The target is a DUF4351 domain-containing protein from unclassified Candidatus Kentron, possibly a single domain of it: MMSQFARDITKTARQEALREGMRQGMQQGMRQGVQQGMQQGMRQGVQQGMQRGRQEGEAGLLLRLLSYRFHPLPDEITQRIHTADPNTIEAWAARILDAKSLDEVFGE

The starting design is a 94-residue minibinder: SLEELIERIIEAAFEVLDEIIKFVENPEAPTKENIKEVAEKHGLSILEVYLYALAIAGEKGNEKAKELLEVLASDPSLRGMVELAIESAKEALA

The site is largely helical. Target Leu61, Leu62, Leu65, Tyr68, Ala93, Ile96 and Leu97 form a hydrophobic surface that receives binder Phe23, Leu47 and Tyr50. Around it lie the charged target residues Arg54, Glu58, Arg64, Arg69, Glu90 and Asp98. All structures and binding effects described here are computed, not measured. Each step mutates the current lead, initially the starting design, and residues belong to the binder unless marked as the target's.

Step 1 combines Ala29 to Lys, Thr31 to Val and Glu48 to Asp, and far outperforms the starting design in silico. Val31 keeps the backbone hydrogen bond to target Leu97 and adds nonpolar contact with it, while the shorter Asp48 retains the salt bridge to target Arg54. Lys29 stays peripheral, and Ser45 gains a hydrogen bond to target Glu90. No mutation can be credited alone, and all three carry forward.

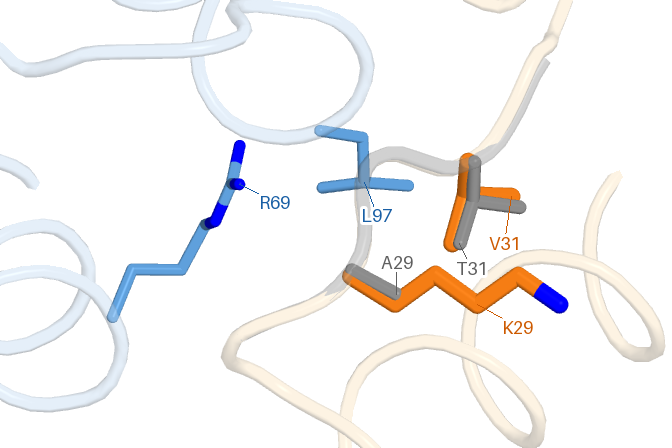
Thr31 to Val and Ala29 to Lys near target Arg69 and Leu97, with old side chains gray, new ones orange and target residues blue. Throughout, dashed lines are the polar contacts of just the one model drawn; the text goes by what most predictions agree on, which may be fewer bonds.

Step 2 introduces Glu28 to Pro, Asp48 to Glu and Tyr50 to Phe, with a strongly negative predicted effect. Lacking the hydroxyl, Phe50 loses the hydrogen bond to the backbone of target Ala93, along with contact with target Ile96. Pro28 gives up a backbone hydrogen bond to target Arg69, and Glu48 approaches the like charge of target Glu58.

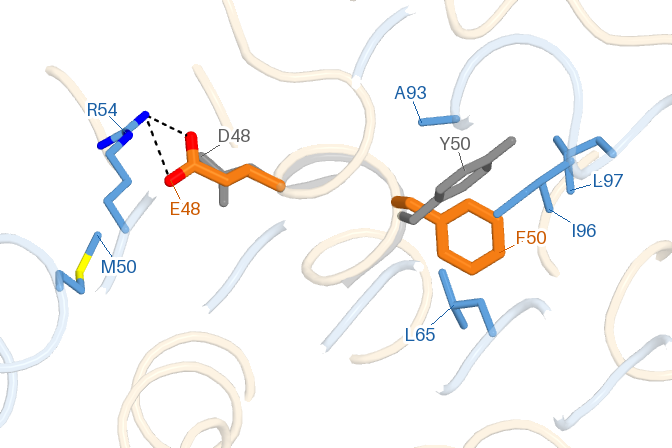
Tyr50 to Phe and Asp48 to Glu, with target Arg54, Ala93 and Ile96.

In step 3, Leu68 to Ala and Leu72 to Met, the modelled interface deteriorates sharply. Ala68 still meets target Tyr68, and Met72 keeps target Leu61 and Arg64 while adding target Leu65. Although Pro27 loses its packing against target Arg69, the contacts do little to explain so large a drop.

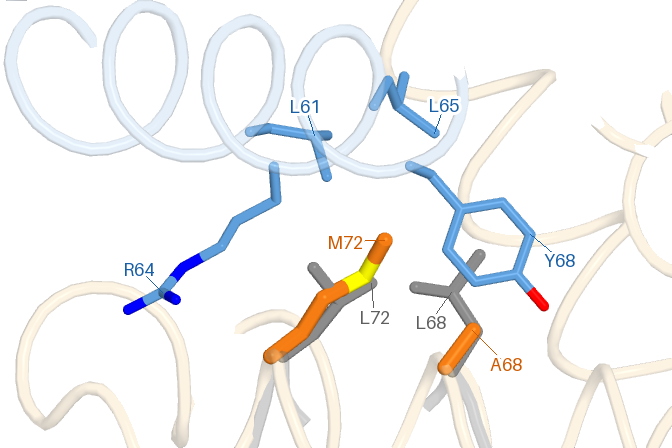
Leu72 to Met and Leu68 to Ala, with target Leu61, Arg64, Leu65 and Tyr68.

Step 4 makes Phe23 to Ala, Asp48 to Leu and Leu84 to Ile, and heavily underperforms in silico. The binder cannot be placed reliably. Plausible causes are removal of the ring that spans target Leu65, Tyr68, Arg69, Ile96 and Leu97, and of the charge that pairs with target Arg54.

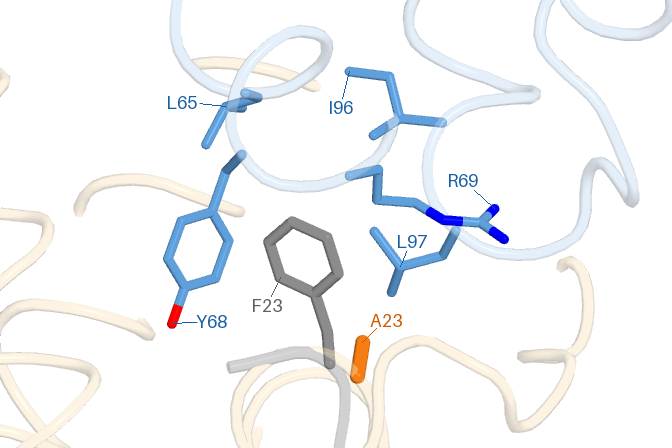
Phe23 to Ala, overlaid on the current lead's pose beside target Leu65, Tyr68 and Leu97.

For step 5, Pro27 to Val and Gly80 to Trp, the predicted effect is very negative, and the binding geometry becomes uncertain. Pro27 normally rests against target Tyr68 and Arg69, and its rigidity may shape the loop. Tryptophan adds bulk where Gly80 has no stable target contact.

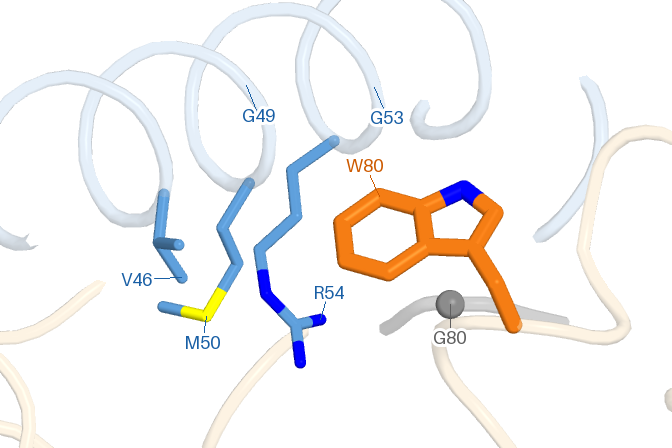
Gly80 to Trp near target Val46, Met50 and Arg54.

Step 6, Lys29 to Trp and Leu84 to Ile, leaves predicted performance essentially unchanged. Position 29 still only grazes target Arg69 and Leu97, and position 84 still lacks a consistent partner, which probably explains the tolerance. Neither mutation is kept.

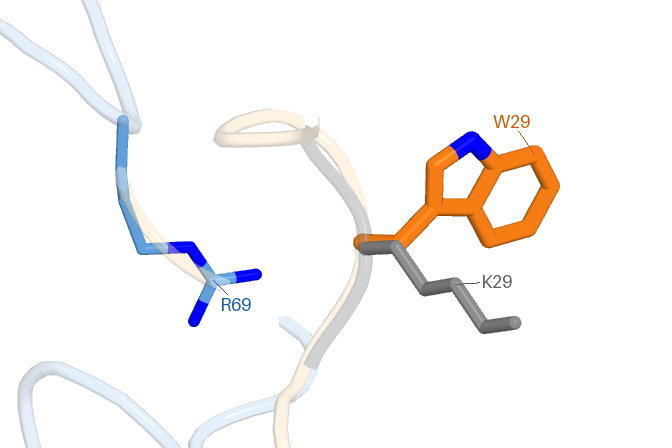
Lys29 to Trp beside target Arg69.

With Pro27 to Val, Lys36 to Arg and Leu47 to Ser, step 7 falls far below the current lead in silico. No dependable complex emerges. Leu47 ordinarily sits among target Glu58, Leu61, Leu62 and Ala93, a mostly nonpolar pocket that a small polar serine would fill poorly. The other mutations may contribute.

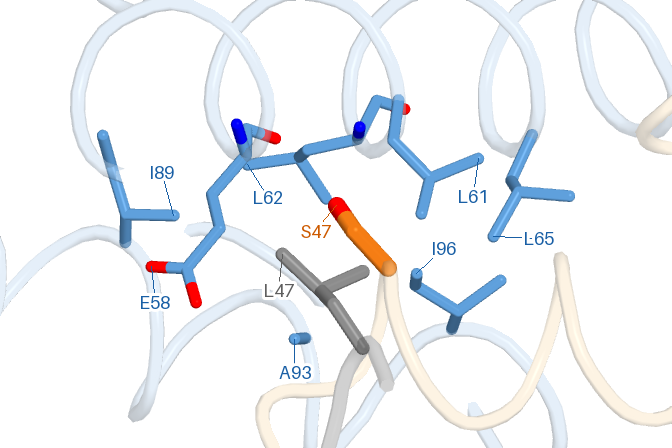
Leu47 to Ser, overlaid on the current lead's pose among target Leu61, Leu62 and Ala93.

Step 8 pairs Lys32 to Leu with Leu68 to Phe, and the predicted effect is strongly negative. Lys32 only brushes target Asp98, whereas Leu68 lies directly against target Tyr68. A rigid ring might crowd that contact, but the model is too uncertain to show it.

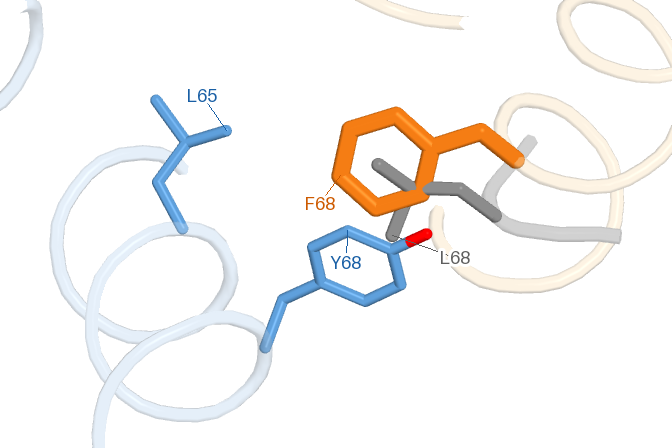
Leu68 to Phe beside target Leu65 and Tyr68.

Step 9 brings Phe23 to Met, Ile46 to Val and Leu78 to Phe, and underperforms in silico. Met23 keeps target Arg69 and Leu97 but loses target Leu65, Tyr68 and Ile96, and Phe78 loses target Leu61. Val46 preserves the contacts of isoleucine. Thinner coverage of the hydrophobic surface is a likely cost, despite some gains nearby.

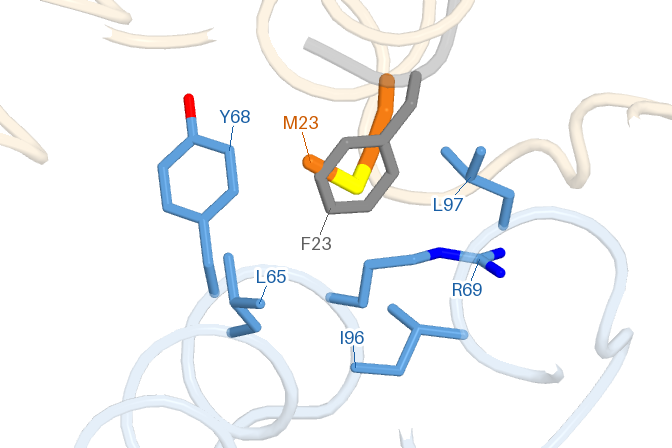
Phe23 to Met, with target Leu65, Tyr68, Arg69, Ile96 and Leu97.

After Val31 to Trp and Met81 to Thr in step 10, the modelled interface deteriorates greatly. Trp31 holds the backbone hydrogen bond to target Leu97 but, despite its size, loses valine's packing there. The shorter Thr81 leaves target Gly57 and only skims target Met50. Either loss could matter.

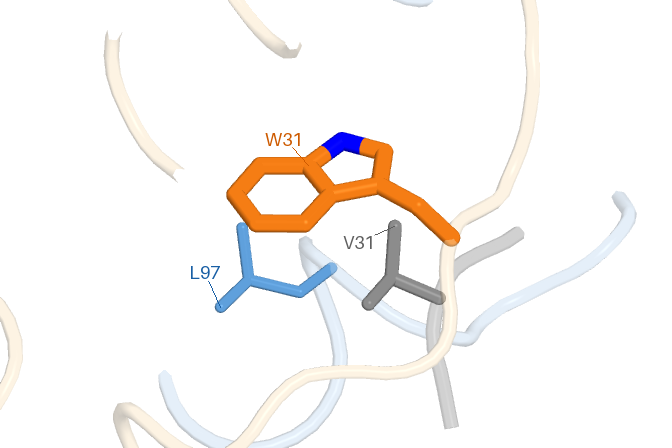
Val31 to Trp beside target Leu97.

Step 11 comprises Val24 to Leu, Ile46 to Thr and Asp48 to Glu, and its predicted effect is negative. Leu24 engages target Tyr68 as before. Thr46 adds a hydrogen bond to target Glu90 but loses target Ala94, and Ser45 forfeits its own bond to that glutamate. Glu48 again nears target Glu58, suggesting that the longer acid incurs repulsion.

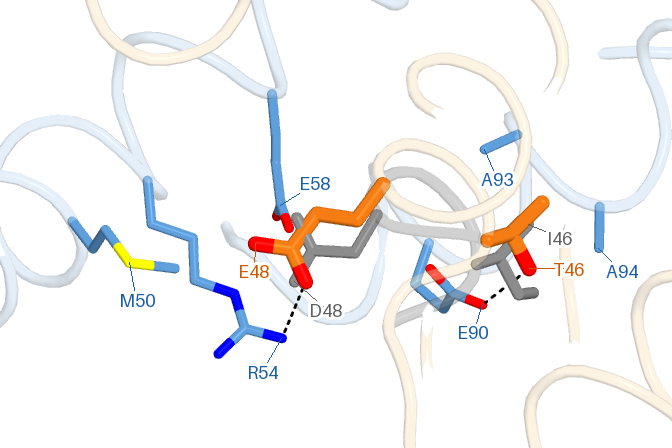
Ile46 to Thr and Asp48 to Glu, with target Arg54, Glu58, Glu90 and Ala94.

Step 12, with Pro30 to Tyr, Leu47 to Phe and Tyr50 to Met, underperforms by a wide margin in silico. Phe47 keeps its pocket and also reaches target Ile89, while Tyr30 loses target Ala99. The likeliest liability is Met50, which scarcely reaches target Leu65, Ile96 and Leu97 and lacks the hydrogen bond to target Ala93.

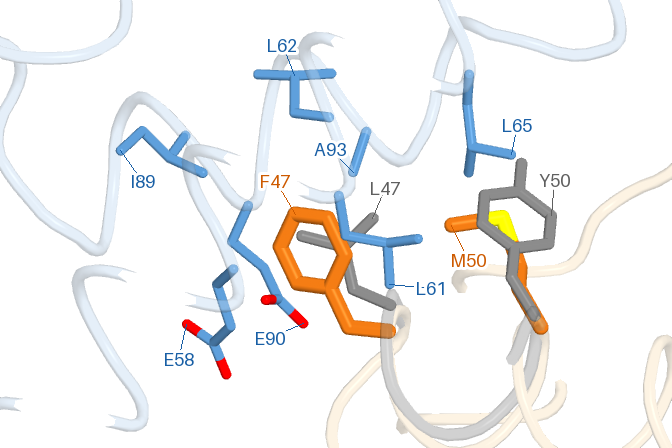
Leu47 to Phe and Tyr50 to Met, with target Leu61, Leu65, Ile89 and Ala93.

In step 13, Phe23 to Met, Tyr50 to Gly and Leu84 to Phe have a large negative predicted effect. The binder's placement is unresolved. Both rings that cover target Leu65, Ile96 and Leu97 are gone, and glycine may also destabilize the binder's third helix.

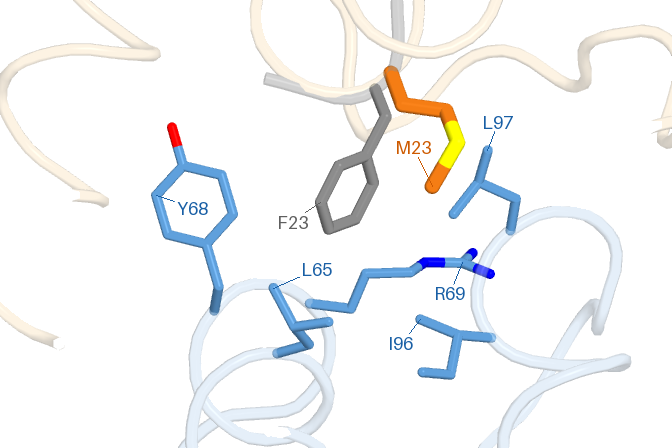
Phe23 to Met, overlaid on the current lead's pose near target Leu65, Ile96 and Leu97.

Step 14 applies Pro27 to Met, Pro30 to Asp and Asp48 to Lys, and the modelled interface deteriorates severely. Without a trustworthy structure, the reasons are conjectural. Lys48 would face target Arg54 with a like charge, as would Asp30 at target Asp98, and removing both prolines may loosen the loop.

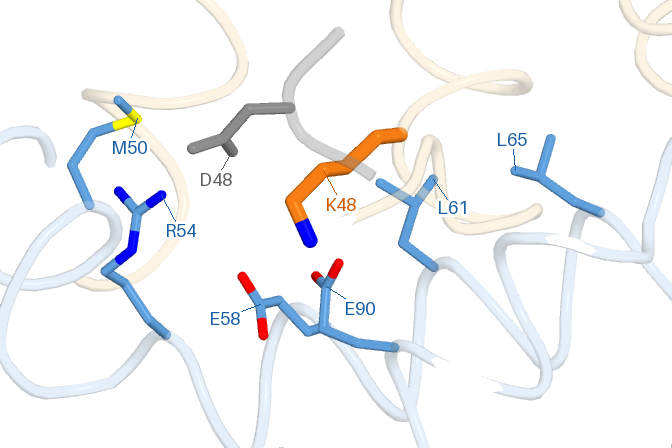
Asp48 to Lys, overlaid on the current lead's pose near target Arg54 and Glu58.

Pro30 to Glu, Lys64 to Val and Leu84 to Met make up step 15, which substantially underperforms in silico. Glu30 loses target Ala99 and places an acid beside target Asp98, while Val24 loses its packing against target Tyr68. Val64 stays marginal, and Met84 picks up target Met42. Losing the loop proline is one possible cause.

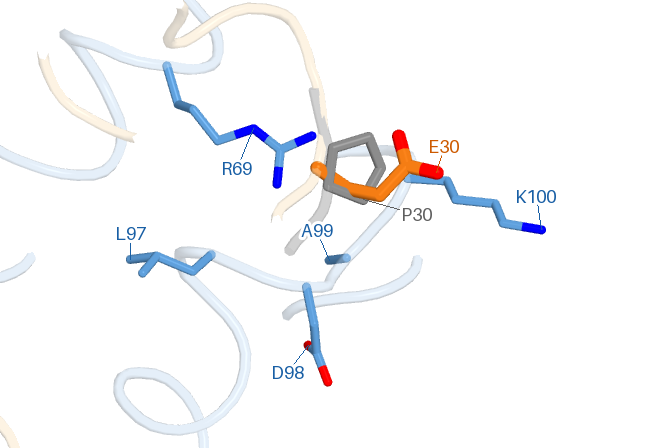
Pro30 to Glu, with target Asp98, Ala99 and Lys100.

Step 16 combines Leu51 to Ile, Leu78 to Tyr and Gly80 to Trp, and the predicted effect is sharply negative. Ile51 gains target Leu61, Trp80 gains target Gly45 and Val46, and Tyr78 keeps leucine's partners. However, the binder shifts, perhaps to accommodate the bulk: Asp75 loses its salt bridge to target Arg64, Leu47 leaves target Leu62, and Met81 leaves target Gly57.

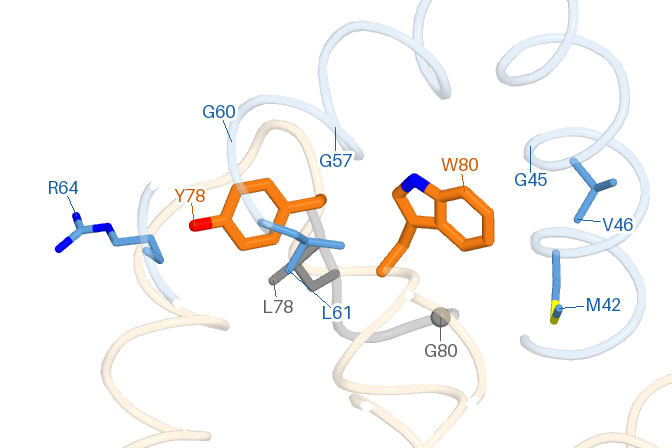
Leu78 to Tyr and Gly80 to Trp, with target Gly45, Val46, Gly57 and Leu61.

With Val31 to His, Ser45 to Asn and Ser77 to Val in step 17, the modelled interface improves. Asn45 hydrogen-bonds to both target Glu58 and Glu90, where serine reaches only the latter, and Val77 settles against target Glu56. His31 keeps the backbone bond to target Leu97 without valine's packing, so that packing appears dispensable. All three mutations enter the current lead.

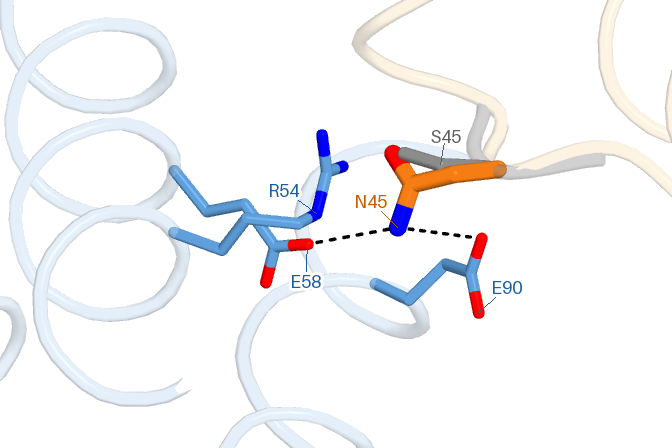
Ser45 to Asn, with target Arg54, Glu58 and Glu90.

Step 18, Glu33 to Ser and Lys64 to Tyr, outperforms the updated lead in silico. Glu33 lies against target Asp98, whereas the neutral Ser33 contacts target Leu97, which may relieve repulsion. His31 gains a backbone hydrogen bond to target Asp98, and Pro30 regains target Lys100. Tyr64, like lysine, hardly meets target Tyr68. Both mutations are retained.

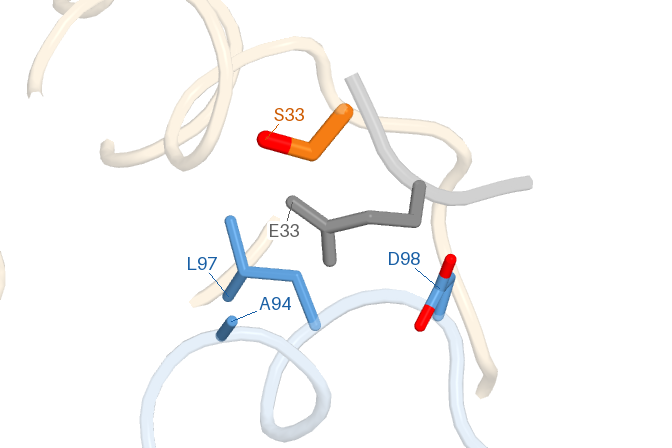
Glu33 to Ser near target Ala94, Leu97 and Asp98.

Step 19 introduces Phe23 to Ala, Pro30 to Ile and Asp75 to Lys, with a strongly negative predicted effect. Ala23 surrenders nearly all of the ring's contacts, and Lys75 replaces the salt bridge to target Arg64 with a like-charge pairing. Ile30 keeps proline's partners, but the hydrogen bonds from His31 to target Asp98 and from Tyr50 to target Ala93 disappear.

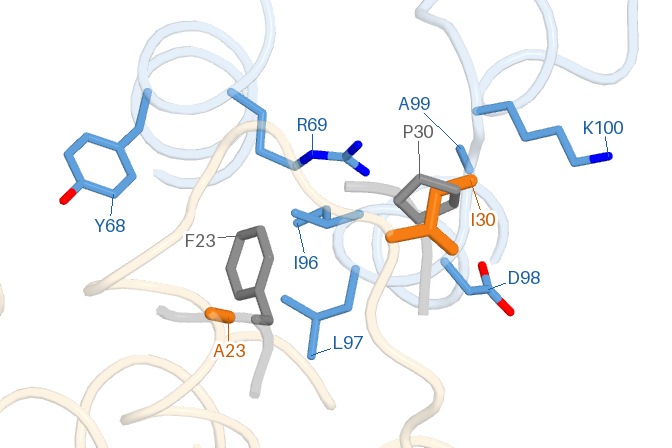
Pro30 to Ile and Phe23 to Ala, with target Tyr68, Leu97, Asp98 and Lys100.

The best design overall comes from step 18. It carries Lys29, His31, Ser33, Asn45, Asp48, Tyr64 and Val77, has a confidently modelled interface and far outperforms the starting design in silico: SLEELIERIIEAAFEVLDEIIKFVENPEKPHKSNIKEVAEKHGLNILDVYLYALAIAGEKGNEYAKELLEVLASDPVLRGMVELAIESAKEALA

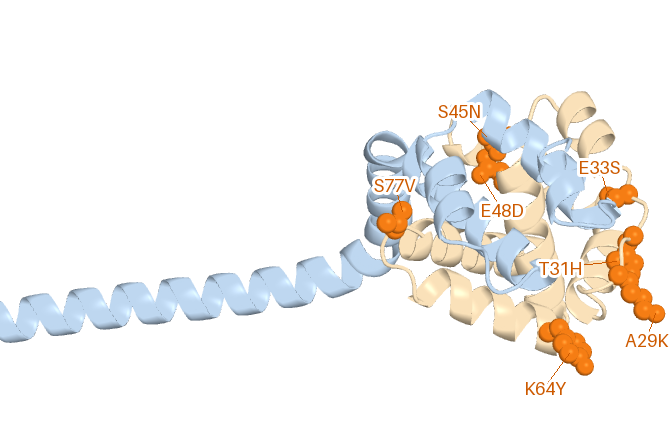
The final complex, with the target pale blue, the binder pale orange and side chains that differ from the start as orange spheres.

The predictions favor a binder that covers the target's hydrophobic surface with an aromatic ring at position 23, leucine at 47 and tyrosine at 50, whose hydroxyl can reach the backbone of target Ala93. Ile46, Leu68, Leu72, Leu78 and Met81 extend this nonpolar face. At its edge, the preferred pattern is a short acid at 48 for target Arg54, an acid at 75 for target Arg64, and a neutral hydrogen-bond donor at 45 for target Glu58 and Glu90. The favored loop keeps Pro27 and Pro30, pairs its backbone at 31 with target Leu97 and Asp98, and has a small neutral residue at 33.

The predictions disfavor removing the rings at 23 and 50, making 47 small and polar, replacing the loop prolines, setting positive charges against target Arg54 or Arg64, and adding bulky aromatics at 78 or 80. Because every step changes several residues, each of these preferences is an inference from combined mutations.